# Side-chain swaps in a minibinder against galactosyldiacylglycerol synthase

The target was galactosyldiacylglycerol synthase from Betaproteobacteria, possibly a single domain of it.

Target sequence: MITLKDKSTNRWLGQISYAQLKFLNDELLAEHKDDQDYKIDRDALDTLKARGADLHLAAILDKAMGDKEEIAFYWIKS

Starting minibinder: SEEARRRAEEYRREAEYYRNQYLALAREKGLEIDPHVAELEAELAQIPEDDPDGLFLMYLRLTRHYRRLIRKALQ

This is the structural model for those sequences.
């Protein structure tokens, strides 16, 4: 399993599968050297949903985003 | 598990594809190879063959880094 954590607060966001992590990796380009970090805004999340993000992954990211303009998160092997 | 091994092999092929694309592009443009590539590839070499989940995750990290470098080289 893969655990997602908020980068700024280290809050536990949820657990995802290897397939869901591969989806994130395929659809999001890194803008930084950090290869386990992801940053998304609402537009990016909407794009992920349109490109086939499953309901579990989408729900985790929606909840993490809340009313914010963007979130940064990272993954660890659990 | 067989699923974990299959998954690792699939992503190994993908990582190799992007590695080759990056190296060809760097050679074409006369760019020095990013030193972080060597660091990541050294980490990969330390992951045992009987740890397919670890291999998968490492190939995922490598692929992400190669794709970032390719994007930067094309800009």
């Amino acid at each position: 399993m893969i655990t997602l954590k908020d980068k700024s607060t280290n809050r536990w966001l949820g657990q995802i599968s290897y397939a869901q992590l591969k989806f994130l990796n395929d659809e999001l380009l890194a803008e930084h050297k950090d290869d386990q970090d992801y940053k998304i805004d609402r537009d990016a999340l909407d794009t992920l949903k349109a490109r086939g993000a499953d309901l579990h992954l989408a729900a985790i990211l929606d909840k993490a985003m809340g009313d914010k303009e963007e979130i940064a998160f990272y993954w660890i092997k659990s | 598990s067989e699923e974990a091994r299959r998954r690792a092999e699939e992503y190994r092929r993908e990582a190799e594809y992007y590695r080759n694309q990056y190296l060809a592009l760097a050679r074409e443009k006369g760019l020095e190879i990013d030193p972080h590539v060597a660091e990541l590839e050294a980490e990969l070499a330390q992951i045992p063959e009987d740890d397919p989940d670890g291999l998968f995750l490492m190939y995922l990290r490598l692929t992400r880094h190669y794709r970032r470098l390719i994007r930067k080289a094309l800009q």

Every structure and every verdict on binding here came from prediction, not from measurement.

## R67L

The first candidate replaced Arg67, on the binder's third helix, with leucine, a swap that is expected to hurt binding. The arginine had hydrogen-bonded to the backbone of the target's Asn25 and Asp26, whereas leucine, shorter and with no donor in its side chain, found no lasting partner. Binder Arg64 came to rest against target Asn25, but binder Glu14 lost its salt bridge to target Lys22. The starting design remained the reference, the one to beat.

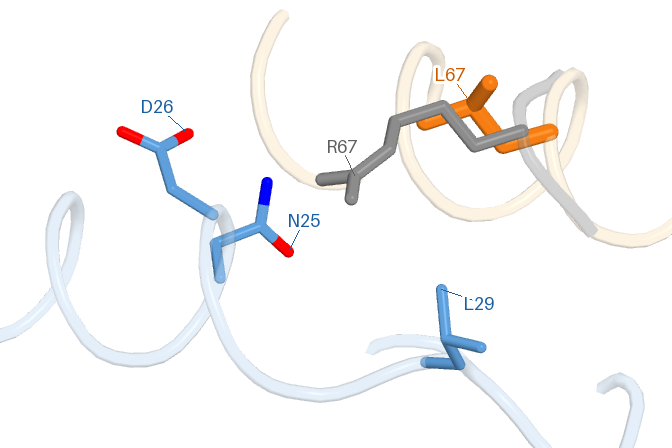
The R67L swap, with the old side chain in gray, the new one in orange, and target Asn25, Asp26 and Leu29 in blue. Throughout, dashed lines are the polar contacts of just the one model drawn; the text goes by what most predictions agree on, which may be fewer bonds.

## Y11F

Trading Tyr11 on the binder's first helix for phenylalanine is expected to make little difference. The ring still lay against target Lys22, while the hydrogen bonds to target Asn25 and Asp26 went with the hydroxyl. They were apparently worth little, perhaps because water could satisfy those groups about as well. The reference kept its tyrosine.

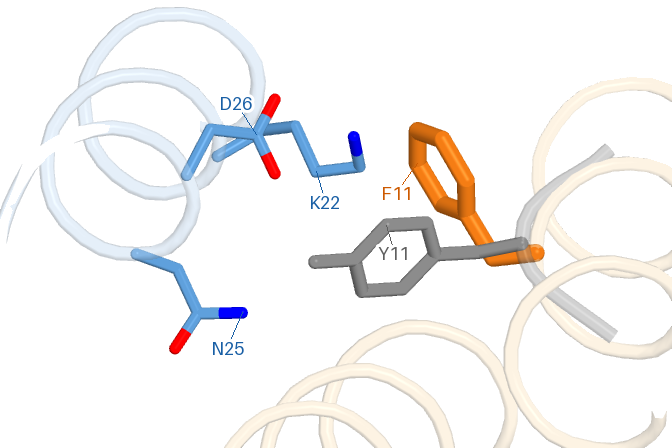
Y11F beside target Lys22, Asn25 and Asp26.

## E14W and F56Y

Together, E14W on the first helix and F56Y on the third are expected to hurt badly. Binder Glu14 had bridged to target Lys22, albeit near the like charge of target Asp26; tryptophan held on to nothing, and binder Glu10 took over the lysine. Binder Phe56 had lain against target Tyr18 and Lys22. Tyrosine hydrogen-bonded to their backbone but kept only the packing on Tyr18. The new polar contacts evidently did not compensate, though the blame could not be divided between the swaps. Neither was kept.

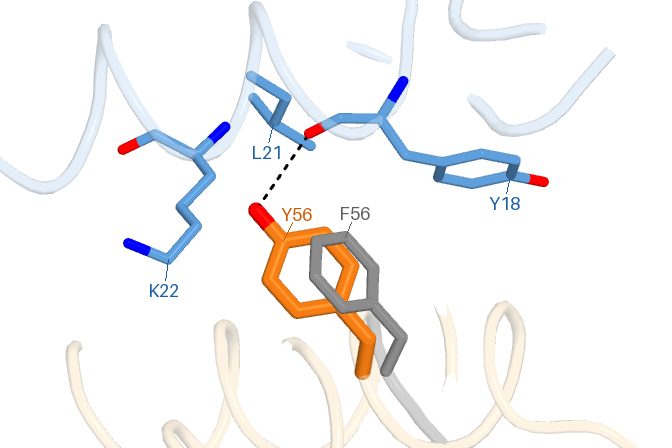
F56Y with the target's Tyr18, Leu21 and Lys22.

## R68K

With lysine in place of binder Arg68, binding is expected to stay about level. The arginine had stretched along Ala30, His32 and Lys33 in a target loop, donating a hydrogen bond to the His32 backbone. Lysine preserved that bond and the Ala30 contact, which suggested that these, or the positive charge, mattered more than the remaining packing. Binder Leu40 also settled against target Asp35. The reference was unchanged.

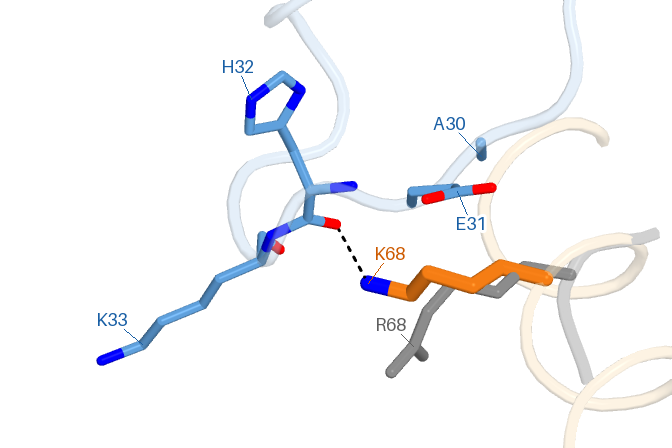
R68K and the target stretch from Ala30 to Lys33.

## R67T

Threonine at binder position 67 is expected to hurt. Although it can donate a hydrogen bond, it made no stable contact, and the links to the backbone of target Asn25 and Asp26 disappeared. As in the leucine candidate, binder Arg64 picked up a contact with Asn25. Polarity alone seemed insufficient without arginine's reach, and Arg67 stayed.

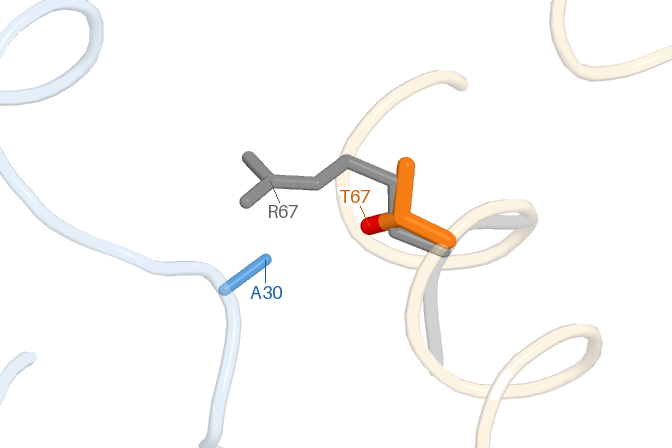
R67T near target Ala30, with the old binder superimposed on the new pose.

## L40A

Trimming Leu40 on the binder's second helix to alanine is expected to help. Neither residue did more than graze target Asp35, so the explanation probably lay with the neighbors. Binder His65 now rested on Asp35 and hydrogen-bonded to it, and binder Arg68 added a contact with target Glu31, although binder Arg71 left target Leu29. Removing bulk may have let the target loop sit more comfortably against the third helix. This candidate became the reference.

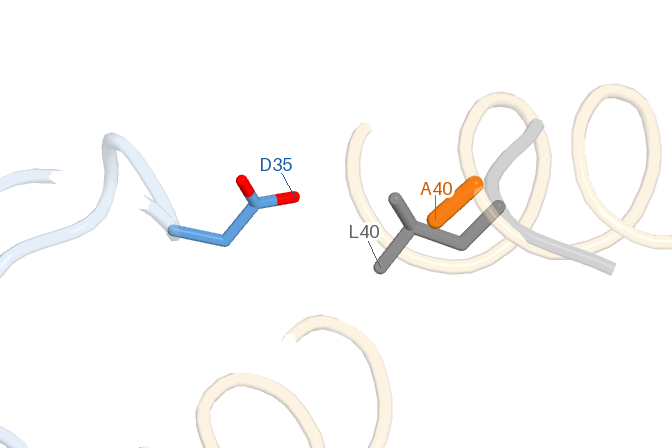
L40A next to target Asp35.

## L60Y

Made on the Ala40 background, L60Y is expected to hurt severely. Binder Leu60 had nestled against Leu21 and Asn25 on a target helix. With tyrosine there, the binder could not be placed reliably, leaving no new contacts to interpret. A plausible reading was that a long, rigid ring with a polar tip did not fit a space suited to an aliphatic side chain. The swap was dropped.

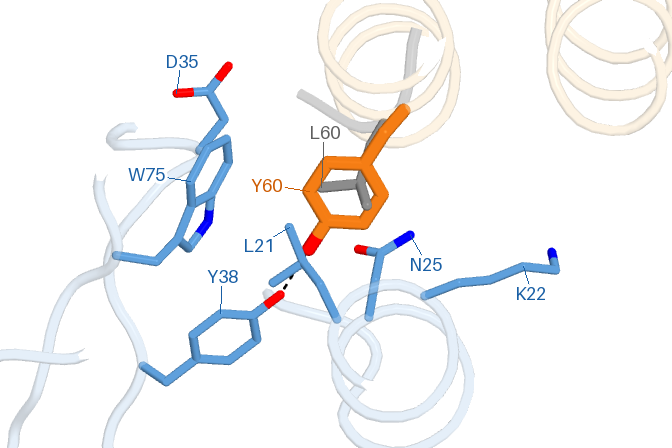
L60Y among target Leu21, Lys22, Asn25, Asp35, Tyr38 and Trp75.

## G54D and L60I

The next candidate combined G54D and L60I, both on the third helix, and the pair is expected to help. Binder Gly54 had only brushed target Lys77, whereas aspartate formed a salt bridge with it. Binder Ile60 stayed against target Asn25 but gave up Leu21. Elsewhere, binder Arg67 gained a hydrogen bond to the backbone of target Leu28, and the bridge from binder Glu14 to target Lys22 opened. The new charge pair was the tempting explanation, but neither swap was tested alone. Both joined Ala40 in the reference.

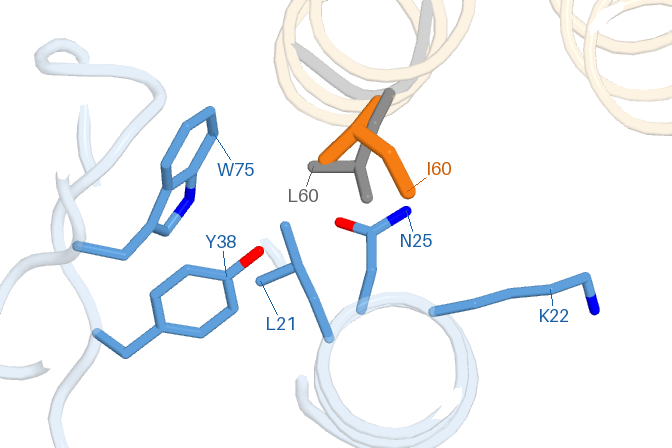
L60I with target Leu21, Lys22, Asn25, Tyr38 and Trp75.

## D54G and H65A

Returning binder position 54 to glycine while cutting His65 back to alanine is expected to hurt a great deal. Glycine forfeited the salt bridge to target Lys77, and alanine could neither cover target Asp35 nor hydrogen-bond to it. Binder His36 shifted from target Lys33 to Asp35, and binder Arg64 bonded to the Asp35 backbone, without rescuing the candidate. Either loss, or both, could have been responsible. The reference retained Asp54 and His65.

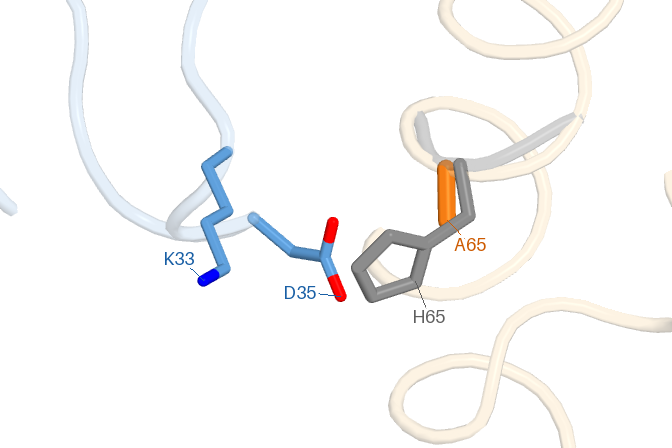
H65A alongside target Lys33 and Asp35.

## F56K and R61E

A candidate carrying F56K and R61E is expected to hurt binding heavily. In the reference, binder Phe56 leaned on target Tyr18, while binder Arg61 lay across target Asp35, Gln36 and Trp75 and paired with the Asp35 charge. No trustworthy arrangement of the new complex emerged. On chemical grounds both swaps were suspect, since one put a charge in place of an aromatic contact and the other would have set a carboxylate opposite another. Both were discarded.

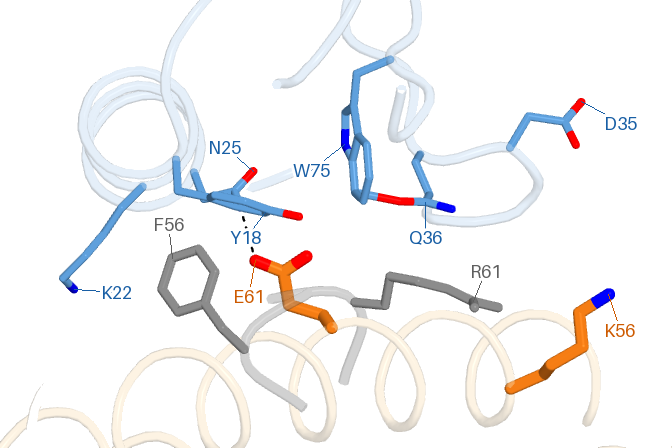
R61E and F56K with target Tyr18, Lys22, Asn25, Asp35, Gln36 and Trp75.

## R67E

Reversing the charge at binder position 67 is expected to hurt sharply. In this reference the arginine bonded to the backbone of target Asn25 and Leu28; glutamate, with nothing to donate to a carbonyl, merely skimmed target Ala30. The disturbance spread, as binder Arg61 lost its salt bridge to target Asp35 and binder His36 left target Lys33, while binder Arg7 and Glu10 gathered on target Lys22. An acid was probably unwelcome along this already acidic stretch of the target. Arg67 was retained.

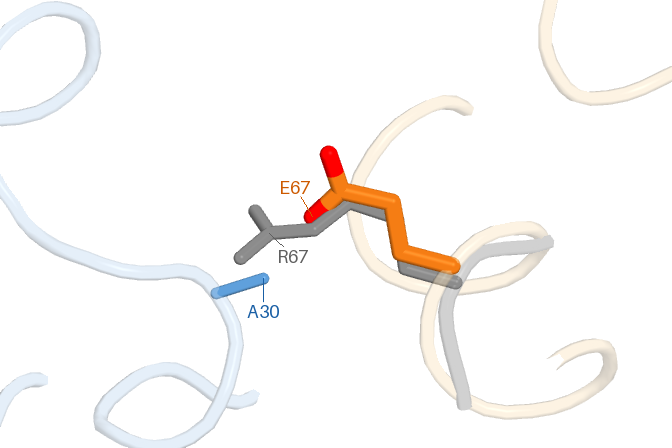
R67E and target Ala30, with the previous binder overlaid on the new pose.

## H65R

Arginine in place of binder His65 is expected to hurt. It kept the packing on target Asp35 and turned the hydrogen bond into a salt bridge, so the local contacts did not explain the result. Nearby, however, binder His36 parted from target Lys33 and binder Arg68 from target Glu31, hinting that the longer side chain unsettled the fit of the loop. The histidine stayed.

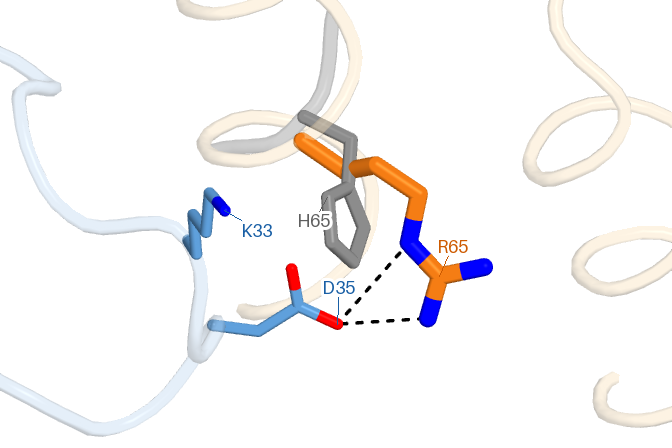
H65R with the target's Lys33 and Asp35.

## F56W

Enlarging binder Phe56 to tryptophan is expected to hurt substantially. The indole still met target Tyr18, but binder Arg7 lost its own contact with that residue, and binder Tyr11 lost its hydrogen bonds to target Asn25 and Asp26. Gains elsewhere, including the salt bridge from binder Glu14 to target Lys22, did not offset the cost. Since Y11F had shed the same hydrogen bonds harmlessly, crowding of the first helix by the larger ring seemed the likelier cause. Phe56 remained in the reference.

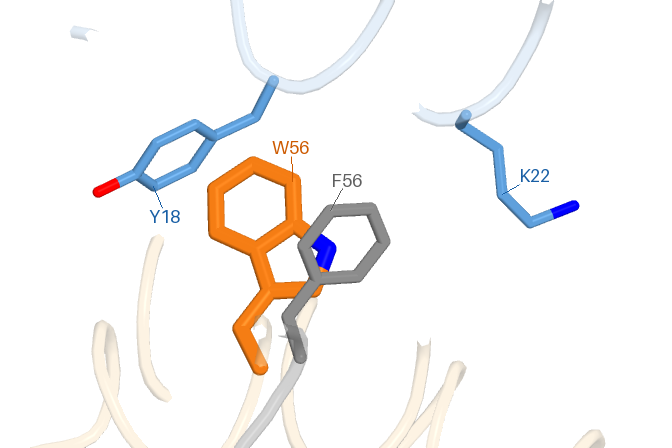
F56W beside target Tyr18 and Lys22.

## R68D

The R68D swap is expected to hurt. Aspartate still touched target Ala30 but lost Glu31, His32 and Lys33, along with the hydrogen bond to the His32 backbone. Set beside the harmless lysine swap, this suggested that the loop favored a long, positive donor, and a short acid near target Glu31 offered the opposite. The candidate was set aside.

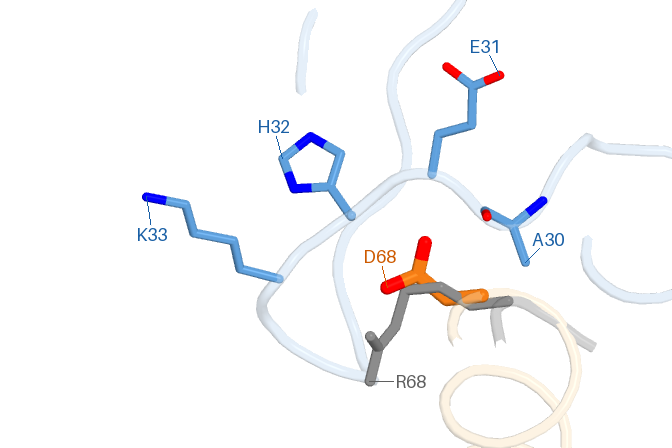
R68D with target Ala30, Glu31, His32 and Lys33.

## Y11Q

Glutamine at binder position 11 is expected to help. Where tyrosine had lain against target Lys22 and bonded to Asn25 and Asp26, glutamine hydrogen-bonded to Lys22 itself, and binder Glu14 regained its salt bridge to that lysine. Phenylalanine had already suggested that the old hydrogen bonds were dispensable; here it appeared that Lys22 was better served by polar partners than by a ring. Gln11 was carried into the reference.

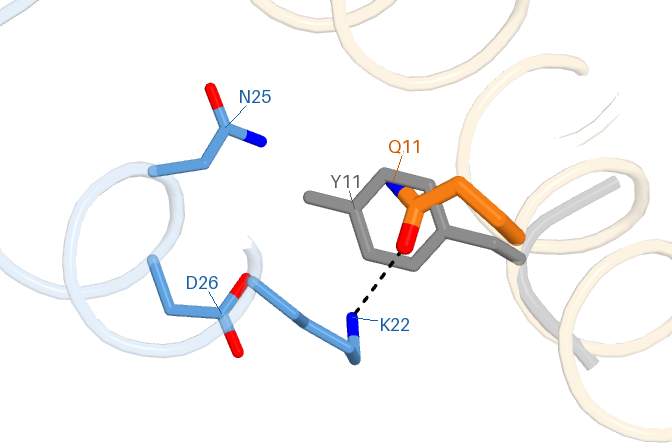
Y11Q near target Lys22, Asn25 and Asp26.

## R61Y

Replacing binder Arg61 with tyrosine is expected to hurt greatly. The salt bridge to target Asp35 vanished, as did the packing on Asp35, Gln36 and Trp75, and the ring established nothing lasting in return. Binder Arg68 also lost its packing along target Glu31, His32 and Lys33, so Arg61 may have steadied the whole loop. This single swap supported the importance of position 61, which the earlier pairing with F56K had left open. The arginine was kept.

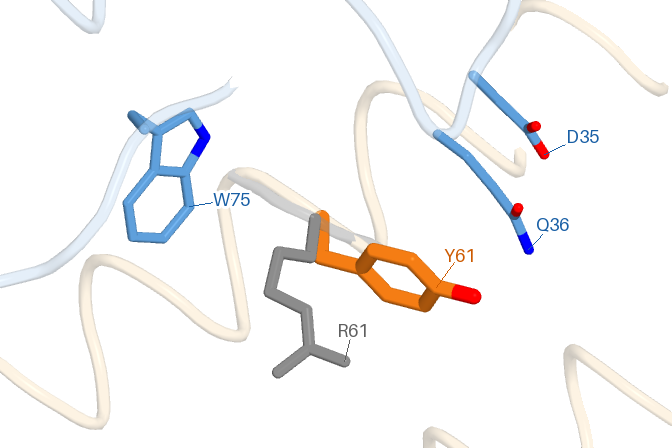
R61Y with target Asp35, Gln36 and Trp75.

## R64K

Exchanging binder Arg64 for lysine is expected to hurt. Like arginine, lysine lay against target Ala30 and Tyr38 and bonded to the Asp37 backbone. It even added packing on target Asp35 and a hydrogen bond to the Asp34 backbone, so the contacts gave no reason for the decline. Possibly the flat guanidinium group filled the site better. The swap was not adopted.

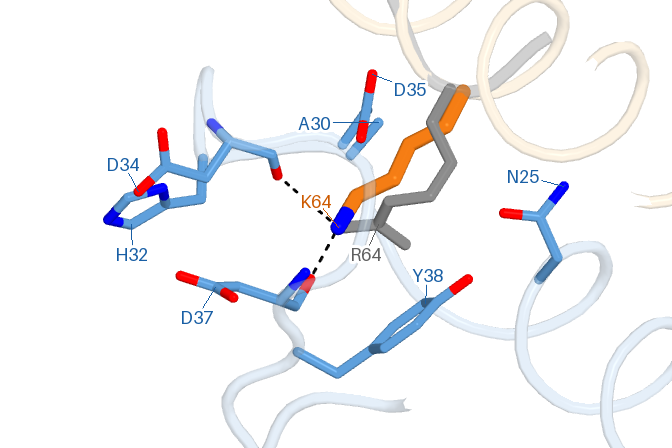
R64K among target residues including Ala30, Asp34, Asp35, Asp37 and Tyr38.

## Y11Q, L40A, G54D and L60I together

The best design overall was the Y11Q candidate, which also carried L40A, G54D and L60I. Its interface was modelled with confidence, and its predicted binding was far better than that of the starting design.

Final sequence: SEEARRRAEEQRREAEYYRNQYLALAREKGLEIDPHVAEAEAELAQIPEDDPDDLFLMYIRLTRHYRRLIRKALQ

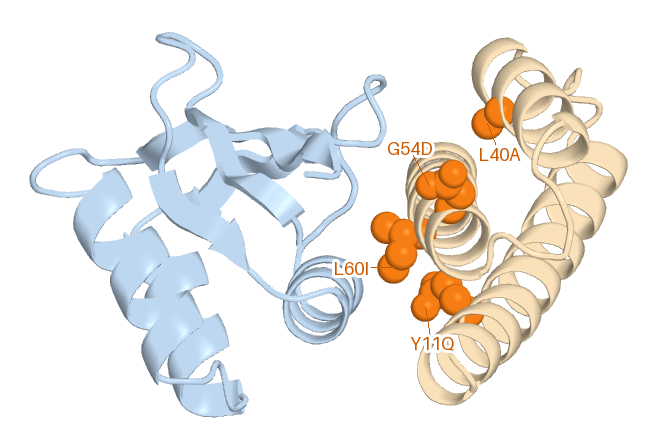
The whole final complex, with the target in pale blue, the binder in pale orange, and the side chains changed by Y11Q, L40A, G54D and L60I as orange spheres.

## What the predictions favored

The binder's third helix carried most of the interface. Its hydrophobic part comprised Phe56 against target Tyr18 and Lys22, Leu57 against target Ile2, Tyr18, Trp75 and Lys77, and Ile60 against target Lys22 and Asn25. The predictions favored phenylalanine at 56 and an aliphatic residue at 60; Leu57 was never varied. Beside this patch, binder Asp54 paired with target Lys77, though its benefit was seen only together with Ile60.

Farther along that helix, the predictions favored hydrogen-bond donors, mostly long and positive. Binder Arg61 and His65 engaged target Asp35, while binder Arg64, Arg67 and Arg68 reached the target backbone at Asp37, at Asn25 and Asp26, and at His32, respectively. Lysine was an adequate substitute at 68 but not at 64. On the other helices, a small residue was preferred at 40, and glutamine at 11, where it shared target Lys22 with binder Glu14.

The swaps to avoid, by these predictions, were larger rings at binder positions 56 and 60, tyrosine at 61, arginine at 65, shorter side chains at 67, and acids at 67 or 68.